# A nanobody against the 5'-nucleotidase SurE

The surface this nanobody covers on SurE, a 5'-nucleotidase from an unclassified member of the Elusimicrobiota, comprises two helical stretches and the nearby amino terminus. It mixes nonpolar side chains with positively charged ones.

Target sequence: MSRILISNDDGIYGIGLNTLIKAIRPLGEVIVVVPDSERSAASHSITLHKPFRVQRMPIELGVKDLIYVYVANGTPSDCVKFGIHQVLKDKKVDLVIGGINNGPNLGEDTIYSGTVAVARQGAMLGVPAFAISVTKDSKPSFLMAAKIAYKIAKKVLKNKLPARVFLNVNVPPNLNHNSSLKVTSLGRRVYGKAIPSGIDPRGNPYYWLAGDVPKGIPEKGTDIEAIKSHFVSVTPLTLDSTCNSFLPELNSWKF

Starting binder sequence: QLQLVETGGGLVKPGGSLRLSCVVSGFTLSTYGMAWVRQAPGKELEWVSDINAFVDDTDYADSVKGRFTISTDNAKNTLYLQMSSLKPEDTAVYYCARVSRKNPDQYDYWGQGTQVTVSS

This is the structural model for those sequences.
């Protein structure tokens, strides 16, 4: 019996959630735990200083087609932890899926993404995992991403992933007809330095840290290049950020 | 009240074609994995093809790939198997089956089956 945990950073009402559930449920028992509100750019944050509260809510997927999901006052990472450790505490979880996100998670954006954090949290807890995002918010894009999620889920359930590895998937709006998927590395983003500011009605300054929309550098073999070339991008990511190549030099430093 | 009813079997010459139908009632076909499974005389059950109708993802056994096509008409809640270039070894009872959500290697509901005989 395959057990599949689904979470996101958009909450219960996103088209990406419903579409993912419909595509994946033929593969096994689907458990859904999602935030009660949008958690864009939540990164891998967790809740430590307040009670985690959960309620079960119905989602209608079609005529007489109801599924109950857990909706919580926590982050995407909290939802995955709760799903694995509380809802399924005595049962093996075979796959964690984050998505379908209504925007890209490319290159270094993966550091900020709550959707990617779902997959990372799954991997941290010893469960094969992937995150999936559309680069354009449209119904056809979500349907295409659901098909890709189904194909990837089948492969991951069969082949598994190496320990502490998860996948980051981005789906462009129009695919190349001859080849739809590339295995990629993370590309680089260029973030603008501008921090727009204003004055509130009390005369106090405020700032917009989001700034400009980040640009991508379409280097060969990267997720950013694949998306610009109309391919699905699949990037294997690890939990370990150790720069092993620098260890010998750092060890030679006299502290 | 779950029912799967196969029709369209019969006697056909080698190289001929048949289309099997499976009318489904009691559930929405596109919410489940659906399969065609066959049993030749004296043989074990053999998976032929399956479909996830929601994402339109199909798969086939090597023995039928390129000759058989699985499809659905979601408005009629009906599963099809278009069979072409039929061979005597395709002779079997063909069953429509629903893939179990609890165990995707198993089927939780079956039709009664329809006989396909390929013979000169």

All structures and binding outcomes here are computed predictions, not measurements. Numbering runs sequentially along each chain, not by an antibody scheme. Each round mutates the parent sequence, the best design up to that point.

## Round 1: p.Asp57Ser

Binder Asp57, in CDR2, rests against target Tyr150 and forms salt bridges with Lys151 and Lys154. If p.Asp57Ser is made, the binder is predicted to bind better.

Ser57 keeps the tyrosine contact and gives up the bridges, so a small, neutral side chain may suit the space beside this ring better. The mutation is carried forward.

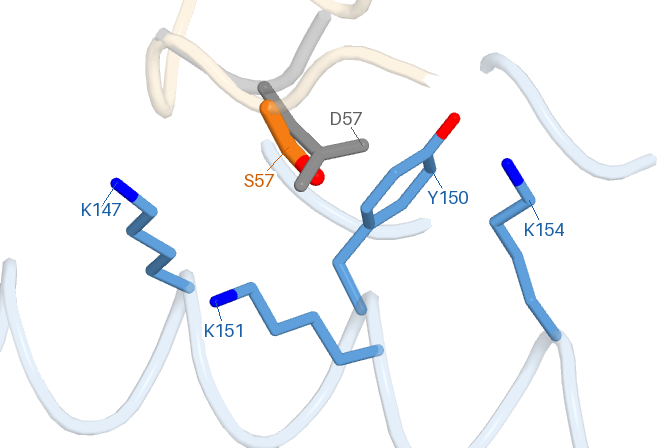
Binder p.Asp57Ser, with the old side chain gray, the new one orange, and target Lys147, Tyr150, Lys151 and Lys154 blue. Throughout, dashed lines are the polar contacts of just the one model drawn; the discussion ignores those that don't recur across predictions.

## Round 2: p.Tyr32Arg

Binder Tyr32, in CDR1, grazes target Pro26. In the prediction, p.Tyr32Arg makes the binder neither tighter nor looser than the parent sequence.

Arg32 is equally peripheral, which may explain the result. Elsewhere, binder Arg101 gains contacts with target Arg25 and Gly28, while binder Pro104 loses its packing against target Leu27. Tyr32 stays.

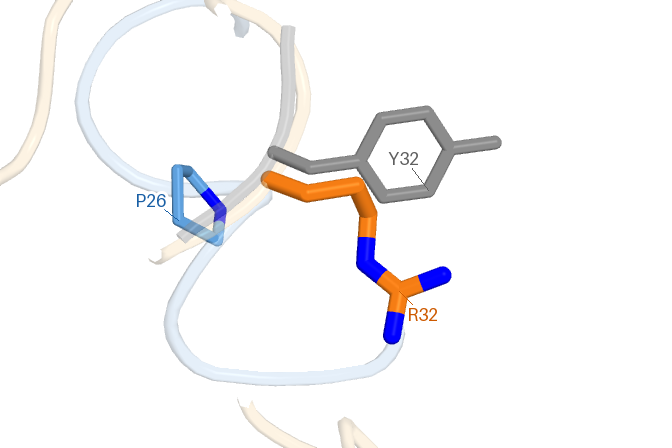
Binder p.Tyr32Arg beside target Pro26.

## Round 3: p.Gly33Glu

Binder Gly33, in CDR1, scarcely reaches target Pro26. The forecast for p.Gly33Glu: essentially no change in binding.

Glu33 makes a hydrogen bond to target Tyr150 and a salt bridge with Lys154. These may only repay the cost of taking a carboxylate out of water. The mutation is set aside.

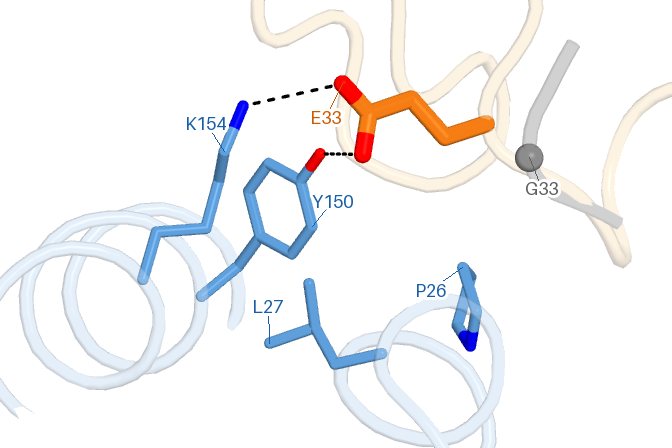
Binder p.Gly33Glu with target Pro26, Leu27, Tyr150 and Lys154.

## Round 4: p.Gly33Ile

The same glycine, at the edge of target Pro26, now becomes isoleucine. Owing to p.Gly33Ile, the modelled complex strengthens greatly.

Ile33 nestles against target Pro26 and Tyr150, probably filling a gap and burying nonpolar surface on both rings. It joins the parent sequence.

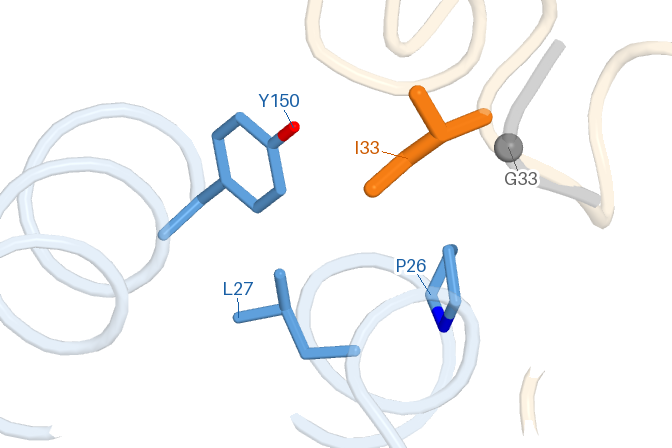
Binder p.Gly33Ile with target Pro26, Leu27 and Tyr150.

## Round 5: p.Asn52Asp

Binder Asn52, in CDR2, hydrogen-bonds to the backbone of target Ala23 and leans on Tyr150. The p.Asn52Asp mutation sharply weakens predicted binding.

The variant cannot be placed reliably on the target. A likely cause is that asparagine can donate a hydrogen bond to a backbone carbonyl, whereas charged aspartate cannot. Asn52 is retained.

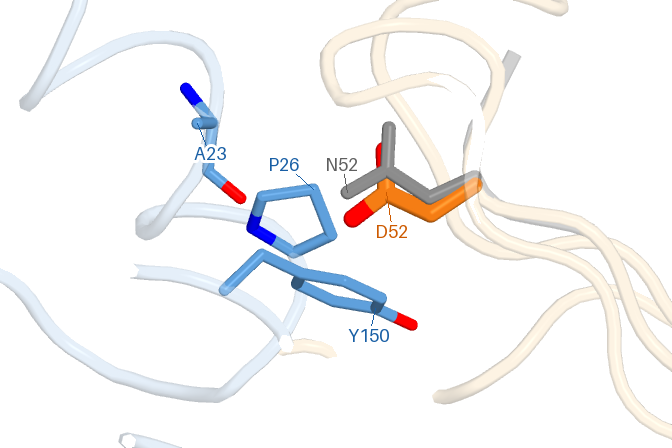
Binder p.Asn52Asp, overlaid on the parent's pose, with target Ala23, Pro26 and Tyr150.

## Round 6: p.Asp59Glu

In the current parent sequence, CDR2 residue Asp59 forms a salt bridge with target Lys154. If p.Asp59Glu is made, the binder is expected to bind about equally well.

Glu59 preserves the bridge, presumably because the flexible lysine accommodates either length of acid. The parent sequence stands.

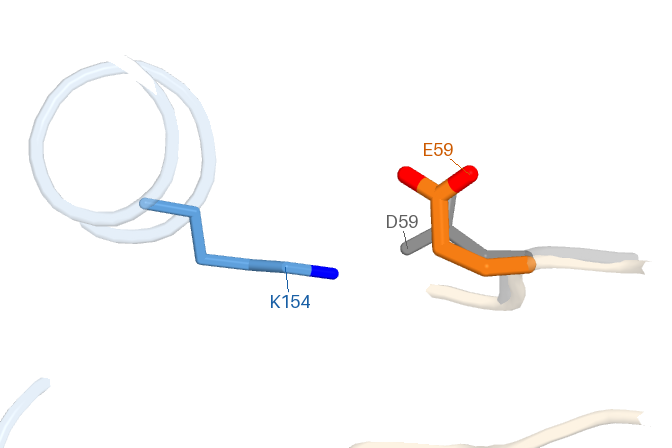
Binder p.Asp59Glu beside target Lys154.

## Round 7: p.Lys102Ser

Binder Lys102, in CDR3, lies against target Met1. Relative to the parent sequence, p.Lys102Ser makes computed binding neither tighter nor looser.

Ser102 only brushes target Met1 and Ser2, suggesting that the lysine's packing contributes little. The mutation is not kept.

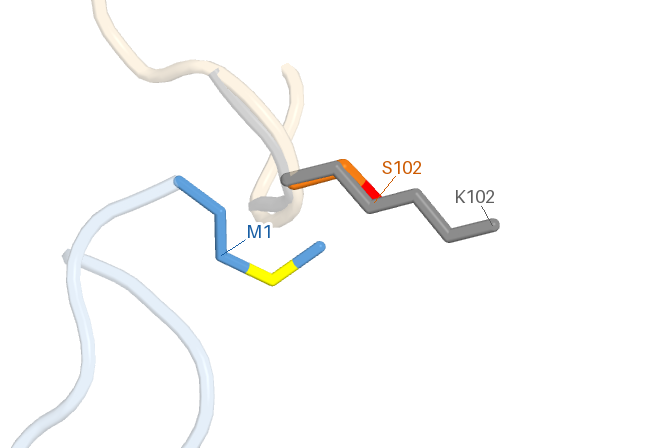
Binder p.Lys102Ser beside target Met1.

## Round 8: p.Phe54Leu

Binder Phe54, in CDR2, covers target Thr19, Lys22 and Ala23. The prediction for p.Phe54Leu: a much worse binder.

No dependable arrangement of the complex emerges. Leucine is also hydrophobic, but probably cannot span this turn of helix as the broad, flat ring does. Phe54 remains.

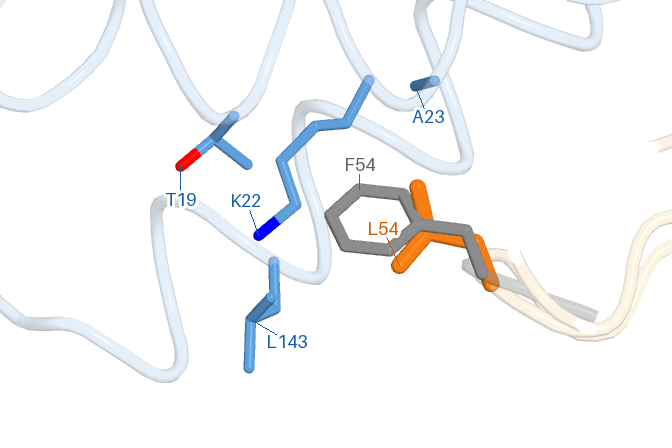
Binder p.Phe54Leu with target Thr19, Lys22, Ala23 and Leu143.

## Round 9: p.Val55Ile

Binder Val55, in CDR2, sits among target Ala23, Ala146, Lys147 and Tyr150. Owing to p.Val55Ile, the complex is predicted to weaken greatly.

Ile55 touches the same residues, so the contacts do not explain the loss. The extra carbon may crowd a snug site between the helices. Val55 stays.

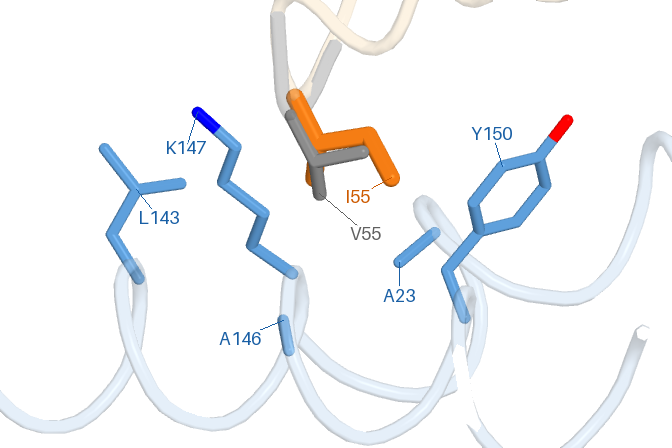
Binder p.Val55Ile with target Ala23, Leu143, Ala146, Lys147 and Tyr150.

## Round 10: p.Pro104Leu

In the parent sequence, CDR3 residue Pro104 now only skims target Ser2 and Leu27. The p.Pro104Leu mutation strengthens modelled binding.

Leu104 settles against target Leu27. Binder Lys102 gains a backbone hydrogen bond with target Met1, and binder Arg101 trades packing against target Arg25 for a hydrogen bond to its backbone. Both leucine's reach and release from proline's rigidity may help. The mutation is carried forward.

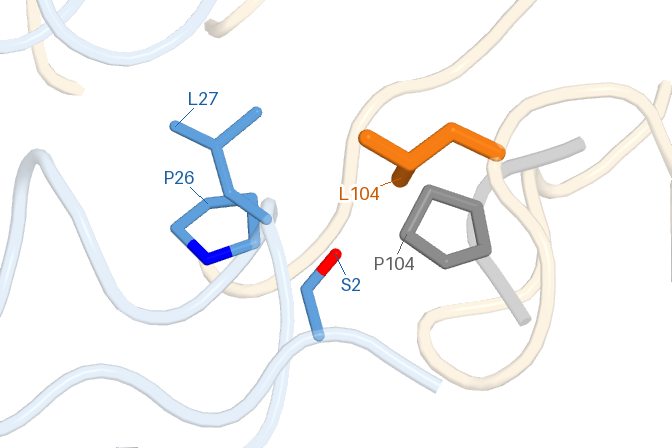
Binder p.Pro104Leu with target Ser2, Pro26 and Leu27.

## Round 11: p.Asp59Ser

Binder Asp59 still pairs with target Lys154. If p.Asp59Ser is made, the binder is predicted to bind worse.

Ser59 hydrogen-bonds to the lysine but cannot form a salt bridge. Since glutamate is tolerated, negative charge seems to matter more than exact length. Asp59 is retained.

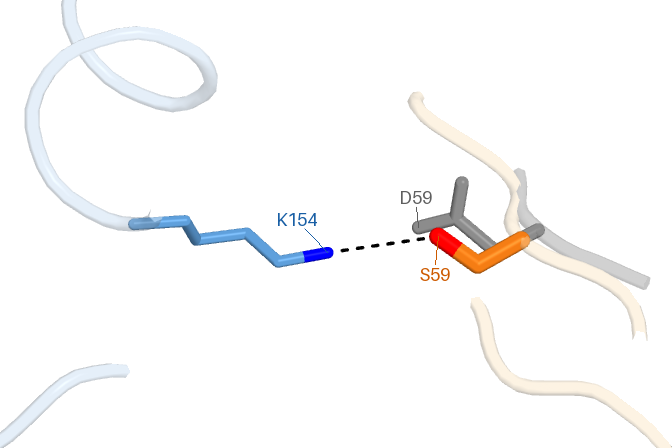
Binder p.Asp59Ser beside target Lys154.

## Round 12: p.Arg101Leu

Binder Arg101, in CDR3, contacts target Pro26 and Gly28 and hydrogen-bonds to the backbone of target Arg25, close to that residue's like charge. By prediction, p.Arg101Leu makes a far looser binder than the parent sequence.

The variant's position on the target is uncertain. Losing arginine's reach and hydrogen bond probably outweighs any relief from repulsion. Arg101 stays.

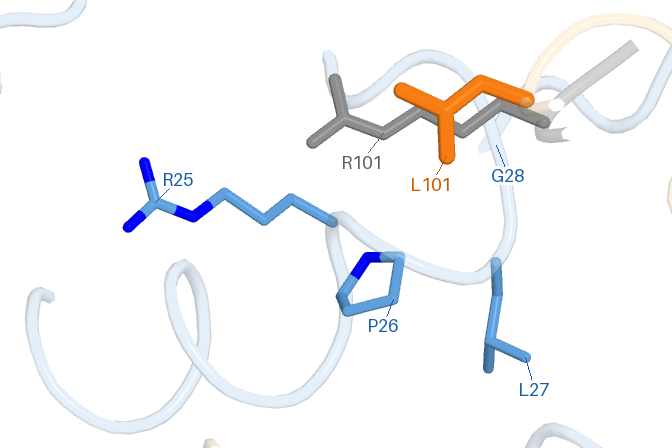
Binder p.Arg101Leu, overlaid on the parent's pose, with target Arg25, Pro26, Leu27 and Gly28.

## Round 13: p.Ile33Phe

Binder Ile33 rests on target Pro26 and Tyr150. The computed result of p.Ile33Phe: a far worse binder.

The model yields no trustworthy binding geometry. The rigid ring is probably too bulky for a space that glycine leaves empty and isoleucine fills. Ile33 remains.

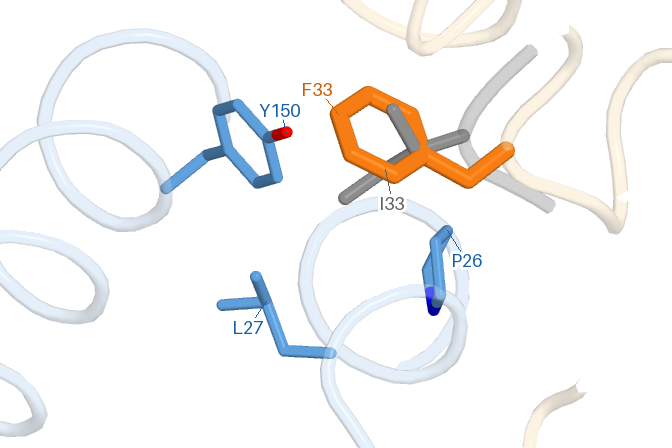
Binder p.Ile33Phe with target Pro26, Leu27 and Tyr150.

## Round 14: p.Tyr32Leu

Binder Tyr32 makes glancing contact with target Pro26. With p.Tyr32Leu, the complex is expected to hold much as before.

Leu32 also hardly touches the proline, again suggesting a peripheral position. Binder Asp50 gains a salt bridge with target Lys154, and binder Arg101 a hydrogen bond to the backbone of target Gly28. Target Arg25 loses both its contact with binder Thr31 and its closeness to the charge of Arg101. The parent sequence stands.

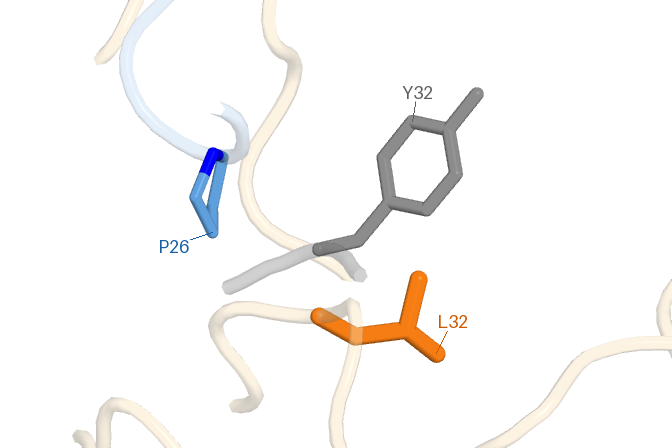
Binder p.Tyr32Leu beside target Pro26.

## The resulting design

The best design is p.Gly33Ile + p.Asp57Ser + p.Pro104Leu. Its interface is modelled with confidence, and its predicted binding is far better than that of the starting binder.

Final binder sequence: QLQLVETGGGLVKPGGSLRLSCVVSGFTLSTYIMAWVRQAPGKELEWVSDINAFVDSTDYADSVKGRFTISTDNAKNTLYLQMSSLKPEDTAVYYCARVSRKNLDQYDYWGQGTQVTVSS

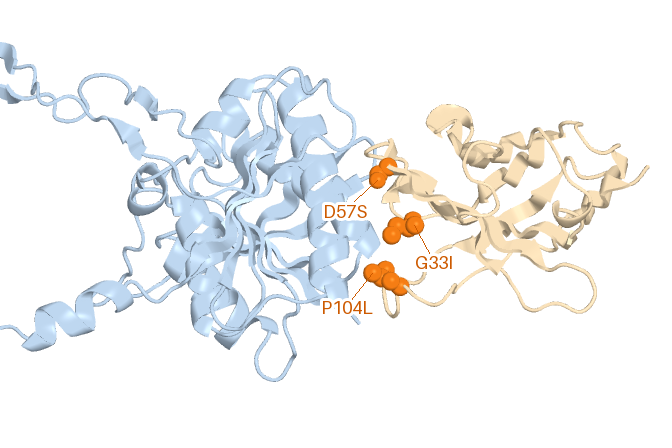
The whole final complex, with the target pale blue, the binder pale orange and the mutated side chains as orange spheres.

## What this target wants

The predictions favor a closely fitted core around target Ala23, Pro26 and Tyr150. The binder supplies it with aliphatic Ile33, hydrogen-bond donor Asn52, aromatic Phe54 and compact Val55. Around that core, they favor neutral serine at binder position 57, an acid at 59 facing target Lys154, arginine at 101 reaching the target backbone, and leucine at 104 against target Leu27. Binder positions 32 and 102 tolerate the replacements tried.

The predictions argue against extra bulk at binder positions 33 and 55, aspartate at 52, leucine at 54 or 101, and loss of charge at 59. Although the target offers several lysines, extra salt bridges do not reliably improve predicted binding: the acids at binder positions 33 and 57 both form them, yet each is outranked by an uncharged residue.